# Binder design against an Elusimicrobiota response regulatory domain

The surface this binder covers is a mixed patch. A greasy, partly aromatic centre is edged by charged residues, and the 66-residue minibinder lays two helices across it. The target is a response regulatory domain-containing protein from unclassified Elusimicrobiota. Domains of this family typically act as switches controlled by phosphorylation of an aspartate.

Target sequence: MEKKLLVIDDNDEYRGLMLQYFSGKGYIVDAVCSGRQGVEKALLGRPDIIILDAMMPRFSGVEVLRELQVDELTSSIPVLLVSGHAFDDGIKTLFCLEPNCADFLPKSADLAPLHRKIEECLSKW

Starting binder sequence: SYSPAQIATMDLARLKMRKAQAEIDKHYALYMKYGPDSEKGKAAKEEFDFFTNLYKTLEFLLKNVR

Here is the predicted structure of the unmutated complex.
């Protein structure tokens, strides 16, 4: 059964990279450019996992995490936070206090580490 | 009233906000020094924007501690 991946990131290039890579790996991939679109798409599409940009303006990654927690349809979906900037452990600790935050990873052109983390989350979640 | 775990979370968020503010100030100064059309100025603007968003995210966490 094909796994559904939702990408929420306002960076067009990174969204395109993710879409191309994970579609090639056999995922059903939706990609949206804002947190509000992301919450709506999660409710309607019911993805198996979400990849979320932590540092979007206006509707931040943490705000998206909390909005997903409100509805039973989306509250159990694991979320992997990503950022183009290095995280210190204190920041990771704060964000991963949210129960649906599975991990916090750097963005990279090499998507193999992210792919491995997605597979790990899908086997456990 | 807040639990000890909530207080520790708030203290960590406050610490990270202070560090983010220092980065905002630093990159603002670099932006002003090098100007918006230089590579160093453009890089400073990107860092300024990142830490501004981080500051706002941490502020949200502080105001909405669980």
């Amino acid at each position: 059964m094909e796994k559904k991946l939702l990408v929420i990131d306002d960076n067009d290039e990174y969204r395109g990279l993710m879409l191309q890579y994970f579609s090639g790996k056999g995922y059903i991939v939706d990609a949206v450019c804002s947190g509000r679109q992301g919450v709506e798409k999660a409710l309607l599409g019911r993805p198996d996992i979400i990849i979320l940009d932590a540092m979007m303006p206006r509707f931040s990654g943490v705000e998206v995490l909390r909005e997903l927690q409100v509805d039973e349809l989306t509250s159990s979906i694991p979320v992997l936070l990503v950022s183009g900037h290095a995280f210190d452990d204190g920041i990771k600790t704060l964000f991963c206090l949210e129960p649906n935050c599975a991990d916090f990873l750097p963005k990279s052109a090499d998507l193999a580490p992210l792919h491995r983390k997605i597979e790990e989350c899908l086997s456990k979640w | 009233s807040y639990s000890p775990a909530q207080i520790a979370t708030m203290d960590l968020a406050r610490l990270k906000m202070r560090k983010a503010q220092a980065e905002i100030d630093k990159h603002y100064a670099l932006y002003m020094k090098y100007g918006p059309d230089s590579e160093k100025g453009k890089a400073a603007k990107e860092e300024f924007d990142f830490f501004t968003n981080l500051y706002k995210t941490l502020e949200f966490l502080l105001k909405n501690v669980r």

Every structure here, and every gain, loss or tie, is a computational estimate, not a laboratory measurement.

On the target, M55, V62, I91, L94, F95 and L97 supply much of the greasy surface, with H85 and F87 adding aromatic rings. D88, E63, E98 and R66 bring charge. In the starting model, the binder's helix 1 places T9 on L97, L12 on G90 and L94, and K16 beside D88. Helix 2 carries most of the contacts: F50, F51 and L54 lie over M55, H85 and I91, while T57, L58, F60 and L61 cover S60, V62, I91, F95 and the R66 region. The binder's own R66, in a loop at its end, sits near the target's R66, Q69 and E98.

Each trial below is compared with the reference, meaning the best design so far.

## Trial 1: F51Y

Entry for F51Y: relative to the reference, predicted binding persists unchanged, and the reference stays. F51, on helix 2, rests against the target's H85, and Y51 does the same. Tyrosine keeps the aromatic ring and adds a hydroxyl, which probably explains why so little changes.

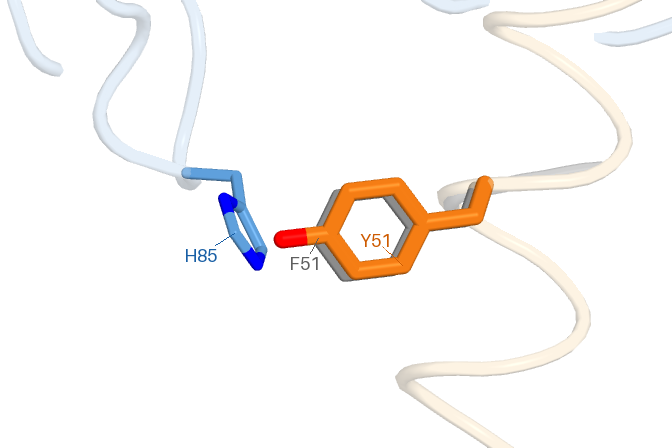
F51Y beside the target's H85, with the old side chain in gray, the new one in orange and the target's residues in blue. Here and below, any dashes link polar atoms that lie close in one sampled model; only those that persist from model to model count as bonds in the text.

## Trial 2: F50L/F60W

Predicted binding to the target, given F50L/F60W, drops sharply, so neither mutation is kept. On helix 2, F50 covers the target's M55 and H85, while F60 covers V62, E63 and R66. The mutant gives no reliable model of either new side chain at the interface, so the contacts cannot explain the loss or divide it between the two.

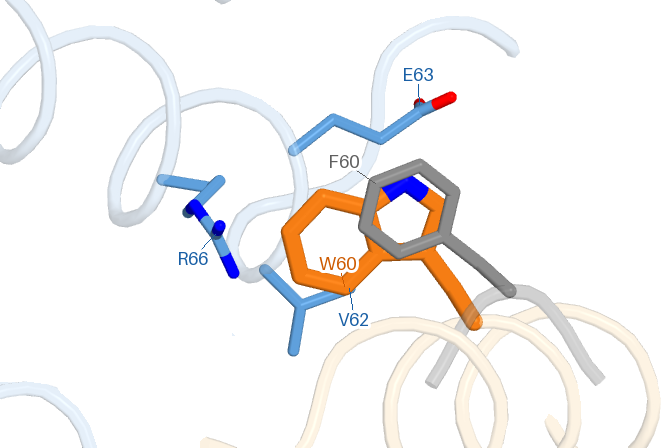
F60W near the target's V62, E63 and R66.

## Trial 3: R66N

Carrying R66N, the binder is predicted to attach to the target with equal firmness; the reference stands. The binder's R66 forms a salt bridge with E98 and a hydrogen bond to Q69, but also sits close to the target's like-charged R66. N66 makes only slight contact with R66 and E98. Perhaps losing the attraction is offset by losing the repulsion.

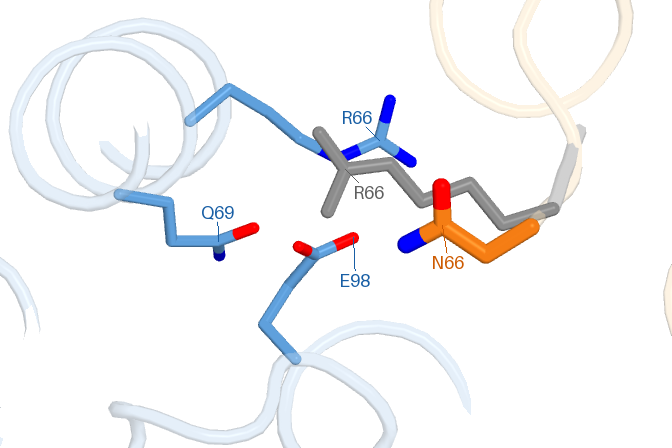
R66N near the target's R66, Q69 and E98.

## Trial 4: T9L/F60L

Entry for T9L/F60L: relative to the reference, predicted binding deteriorates, and the pair is dropped. On helix 1, L9 still touches the target's L97. On helix 2, L60 keeps V62 and E63 but loses F60's side-chain packing on R66, gaining a backbone hydrogen bond there instead. E47 also loses its hydrogen bond to H85. The smaller, non-aromatic side chain at 60 may contribute, but the trial does not separate the two mutations.

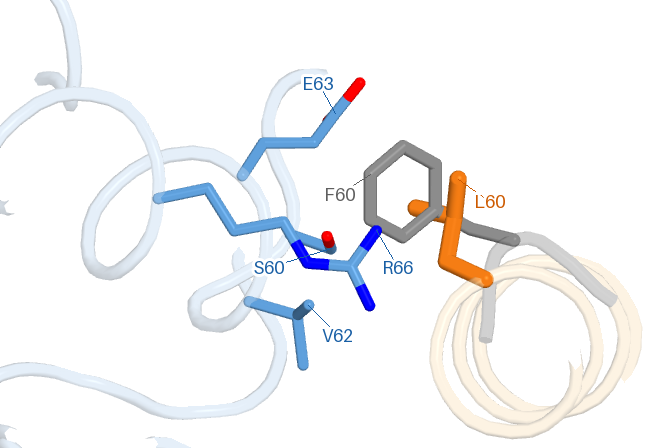
F60L near the target's S60, V62, E63 and R66.

## Trial 5: F50T

Predicted binding, given F50T, falls, and F50 remains in the reference. F50's ring covers the target's M55 and H85; T50 holds no steady contact. The whole pose shifts: T9 gains G90, I91 and L94, while L12 loses G90 and L94, and K16 loses G90. A likely reason is that threonine is too small to replace the phenylalanine's contacts.

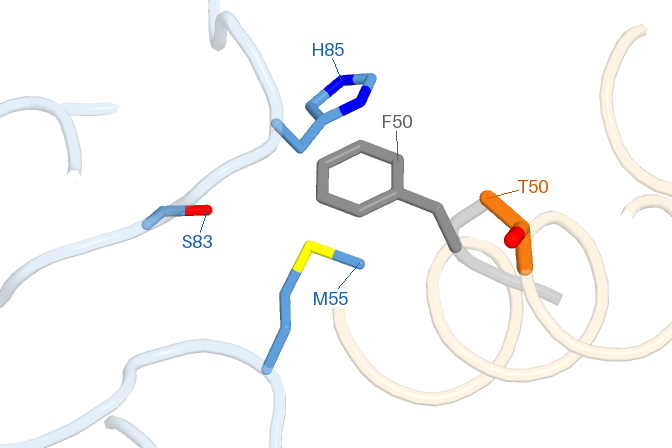
F50T near the target's M55, S83 and H85.

## Trial 6: T9L/L61Y

With T9L/L61Y, the binder is predicted to attach far less firmly, and the reference is unchanged. L9 touches the target's L94 as well as L97, one contact more than T9. On helix 2, however, L61 gives up V62 and F95, and Y61 packs on L94 instead. The loss of that greasy contact may matter, though the pairing leaves the blame unassigned.

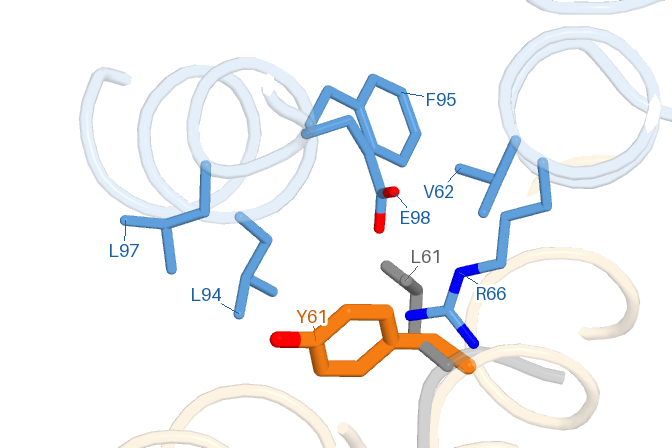
L61Y near the target's V62, R66, L94, F95, L97 and E98.

## Trial 7: R66H

Entry for R66H: relative to the reference, predicted binding holds level, and the reference stays as it is. H66 packs on and hydrogen-bonds to the target's R66 and E98, replacing the arginine's salt bridge with E98 and its hydrogen bond to Q69. One set of polar contacts seems to stand in for another at this loop position.

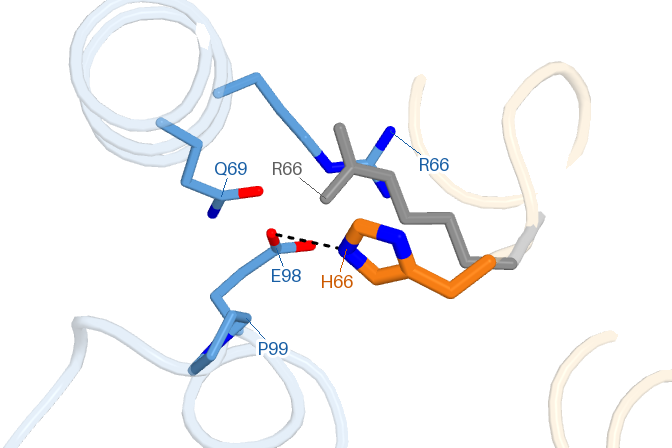
R66H near the target's R66, Q69, E98 and P99.

## Trial 8: L61Q

Predicted binding, given L61Q alone, drops steeply, so L61 stays. L61 packs on the target's V62 and F95. Q61 keeps V62, adds L94 and makes a side-chain hydrogen bond to the backbone of L94, but loses F95. The new hydrogen bond evidently does not compensate, probably because a polar side chain suits this greasy pocket poorly.

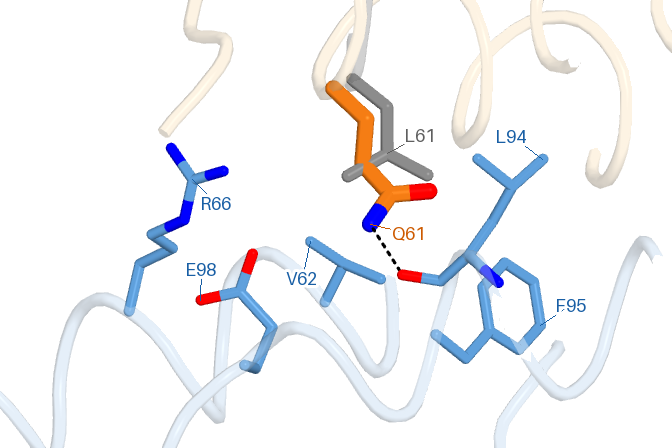
L61Q near the target's V62, R66, L94, F95 and E98.

## Trial 9: F50H

Carrying F50H, the binder is predicted to hold the target as firmly as before, and the reference is retained. H50 packs on the target's H85 and F87 and hydrogen-bonds to H85, though it gives up M55, and T57 loses S60. Histidine is still an aromatic ring, which may be why it is tolerated where threonine is not.

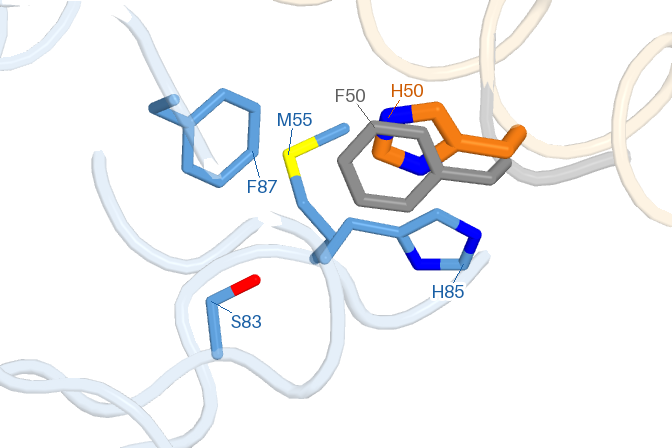
F50H near the target's M55, S83, H85 and F87.

## Trial 10: F51V

Entry for F51V: relative to the reference, predicted binding is about the same, and nothing is carried forward. V51 is smaller and no longer holds a steady contact with the target's H85. T57 also loses S60, and L58 loses I91. That these losses cost nothing visible suggests that F51's contact contributes little.

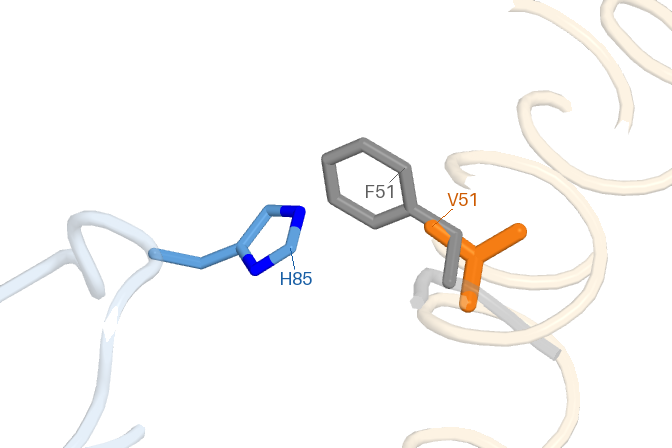
F51V near the target's H85.

## Trial 11: A13I/N53L

Predicted binding, given A13I/N53L, rises, and both mutations enter the reference. On helix 1, A13 makes only slight contact with the target's L94, whereas I13 packs on it. On helix 2, N53 scarcely meets M55 and P57, whereas L53 packs on M55, M56 and P57. L12 loses G90. Larger greasy side chains against a greasy surface are a plausible cause, but the trial does not show which one matters.

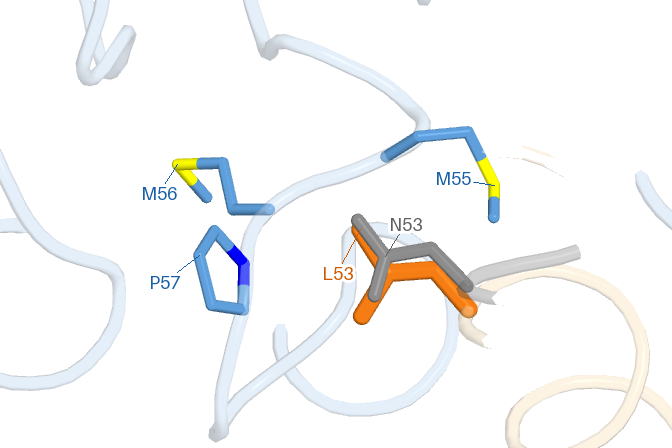
N53L near the target's M55, M56 and P57.

## Trial 12: T9G/F50M

With T9G/F50M, the binder is predicted to attach much less firmly, and the reference keeps T9 and F50. G9 retains only a slight contact with the target's L94, having lost T9's equally slight one with L97. M50 still packs on H85 and F87 but loses M55. Methionine has no aromatic ring, which may count against it, although the glycine could also be responsible.

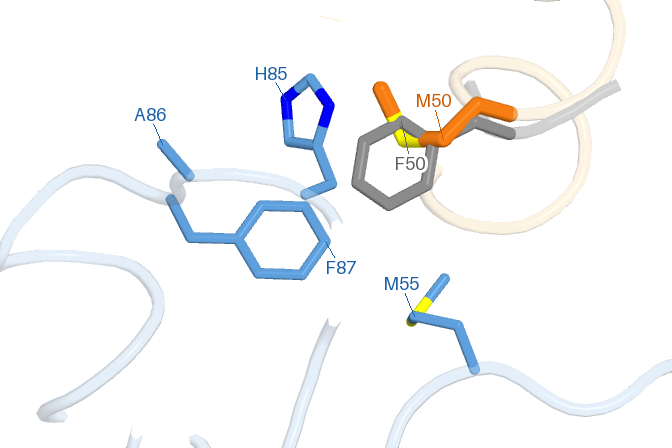
F50M near the target's M55, H85, A86 and F87.

## Trial 13: L54V/F60Q

Entry for L54V/F60Q: relative to the reference, predicted binding deteriorates badly, and both are discarded. L54 covers the target's M55 and I91, and F60 covers V62, E63 and R66. Neither replacement is placed reliably in the model, so the contacts offer no explanation, and the two effects remain tangled.

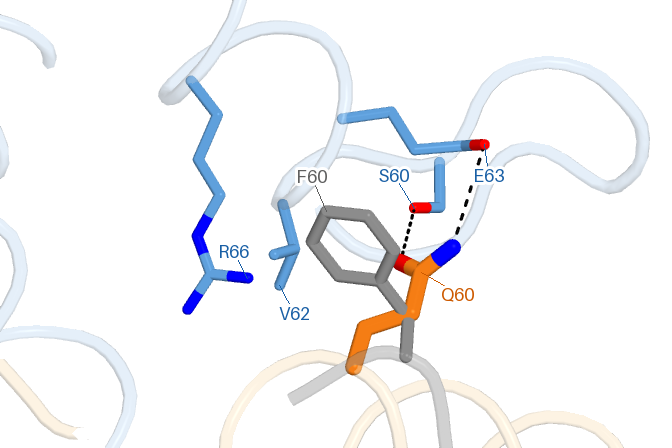
F60Q near the target's S60, V62, E63 and R66.

## Trial 14: L61F

Predicted binding, given L61F, declines, and the reference keeps L61. F61 holds on to the target's V62 and F95 and even adds L94, while L58 loses I91. More contact here does not mean a better prediction; the bulkier ring may simply fit less well than leucine.

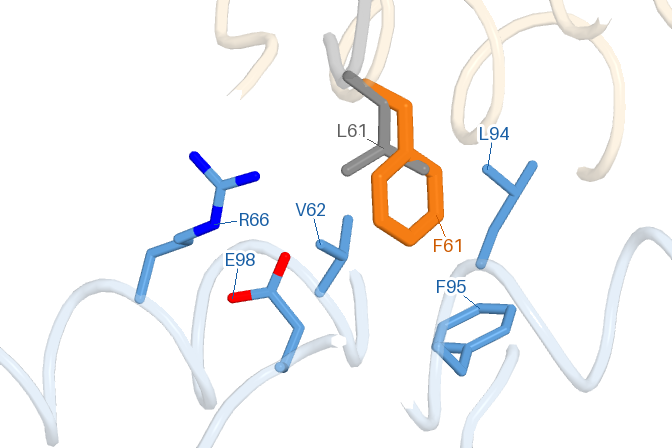
L61F near the target's V62, R66, L94, F95 and E98.

## Trial 15: K16E

Carrying K16E, the binder is predicted to attach more firmly, and E16 joins I13 and L53 in the reference. This is surprising on charge alone: K16 forms a salt bridge with the target's D88, whereas E16 places a like charge near it. E16 still packs on G90 and I91, however, and K19 now makes the salt bridge with D88. L12 also gains G90 and T93. These gains may outweigh the repulsion, but the contacts do not settle it.

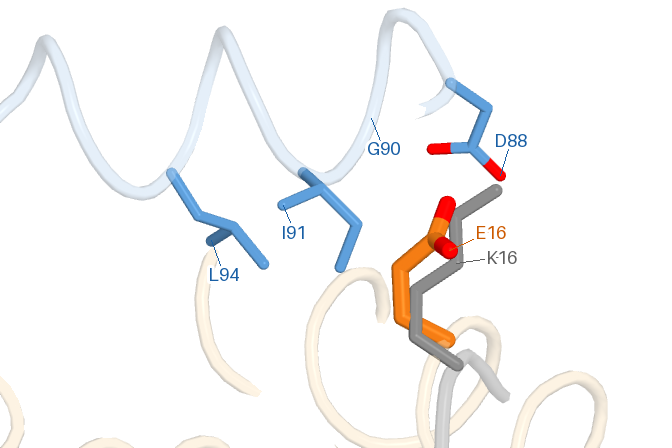
K16E near the target's D88, G90, I91 and L94.

## Trial 16: I13F

Entry for I13F: relative to the reference, predicted binding worsens greatly, and I13 stays. F13 still packs on the target's L94, and E16 gains a contact there, but L12 loses T93 and L53 loses P57. The larger ring may be too bulky for this spot.

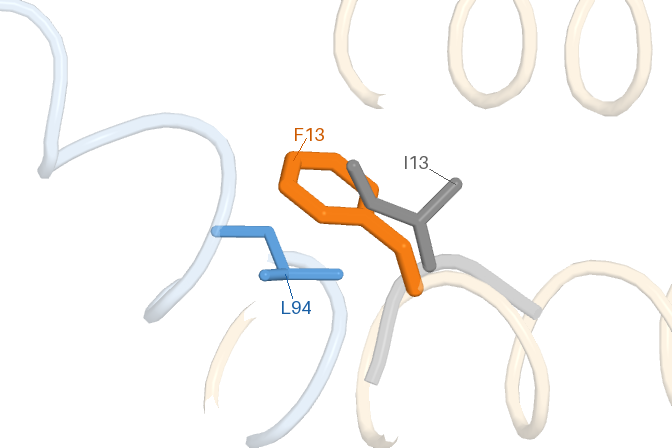
I13F near the target's L94.

## Trial 17: L54E/L61F

Predicted binding, given L54E/L61F, goes down, and the reference is unaltered. E54 keeps L54's contacts with the target's M55, F87 and I91, and F61 again adds L94 to V62 and F95. L12 loses G90. L61F was also predicted to weaken binding alone in the earlier background, so it may account for the loss; the effect of L54E stays unclear.

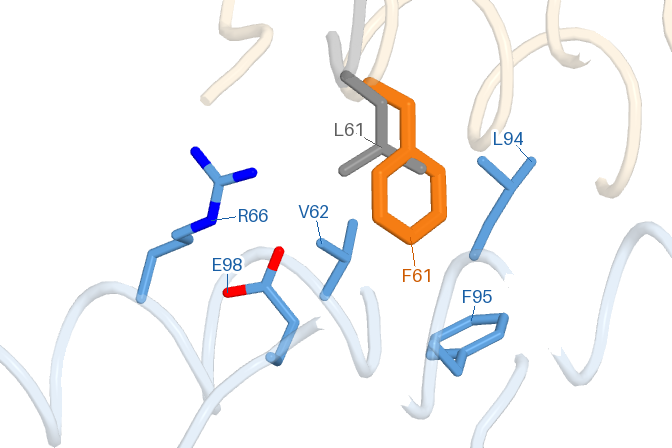
L61F near the target's V62, R66, L94, F95 and E98.

## Trial 18: L53Q

With L53Q, the binder is predicted to attach with equal firmness, and L53 remains in the reference. Q53 keeps its packing on the target's M55 and swaps that on M56 and P57 for a side-chain hydrogen bond to the backbone of M56. That bond may make up for the lost greasy contact.

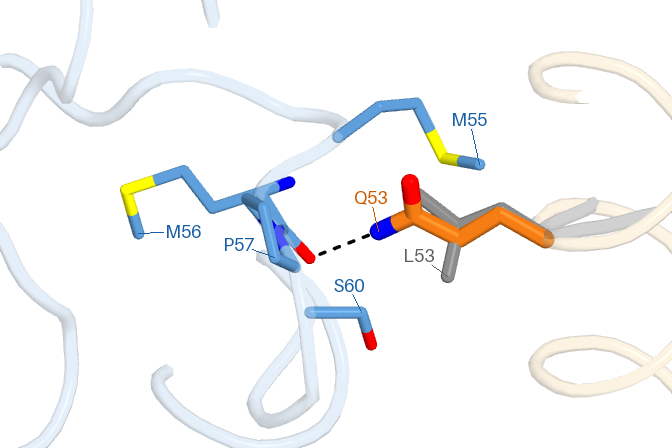
L53Q near the target's M55, M56, P57 and S60.

## Trial 19: F50H/F60W

Entry for F50H/F60W: relative to the reference, predicted binding deteriorates severely, and neither mutation is kept. H50 retains only the target's H85, losing M55 and F87. W60 still packs on V62, E63 and R66, but L12 loses T93 and L94. F50H was neutral alone in an earlier background, so suspicion falls on the bulkier W60, without proof.

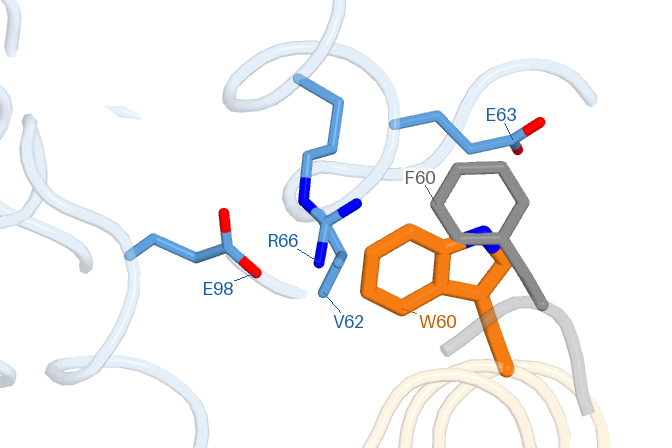
F60W near the target's V62, E63, R66 and E98.

## The final design

The best design overall is the reference from K16E, carrying A13I, K16E and N53L. It is predicted to bind far better than the start, with a confidently modelled interface.

Final binder sequence: SYSPAQIATMDLIRLEMRKAQAEIDKHYALYMKYGPDSEKGKAAKEEFDFFTLLYKTLEFLLKNVR

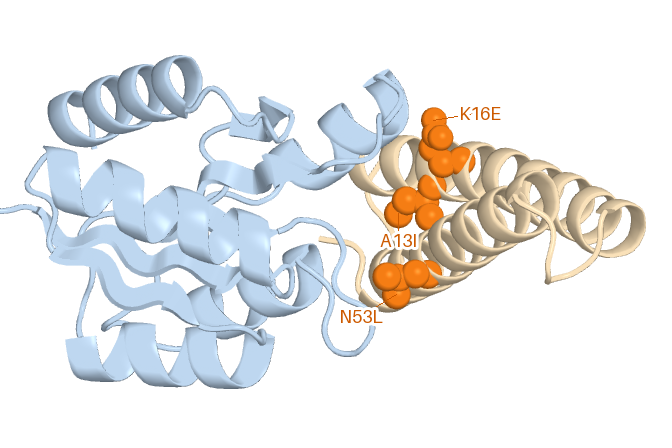
The whole final complex, with the target in pale blue, the binder in pale orange and the side chains that differ from the start as orange spheres.

## What this target wants from a binder

The predictions favor a greasy core on helix 2. Position 61, over the target's V62 and F95, wants leucine: glutamine and phenylalanine both lose alone, and tyrosine loses in a pair. Position 60, over V62, E63 and R66, is best left as phenylalanine, since leucine, tryptophan and glutamine all appear only in losing pairs. Position 50, near M55 and H85, favors an aromatic ring. Histidine is tolerated alone, threonine is not, and leucine and methionine fail in company. L54 is worth keeping, though its replacements were never tested alone.

On helix 1, position 13 favors a mid-sized greasy side chain against L94: isoleucine arrives in a winning pair, and phenylalanine is too much. Position 16 favors glutamate, with K19 left free to meet D88. T9 has no proven replacement.

Positions 51 and 66 are forgiving, and 53 accepts leucine or glutamine. The main things to avoid are polar or oversized side chains at 61, small ones at 50, and the assumption that an added contact means a better binder.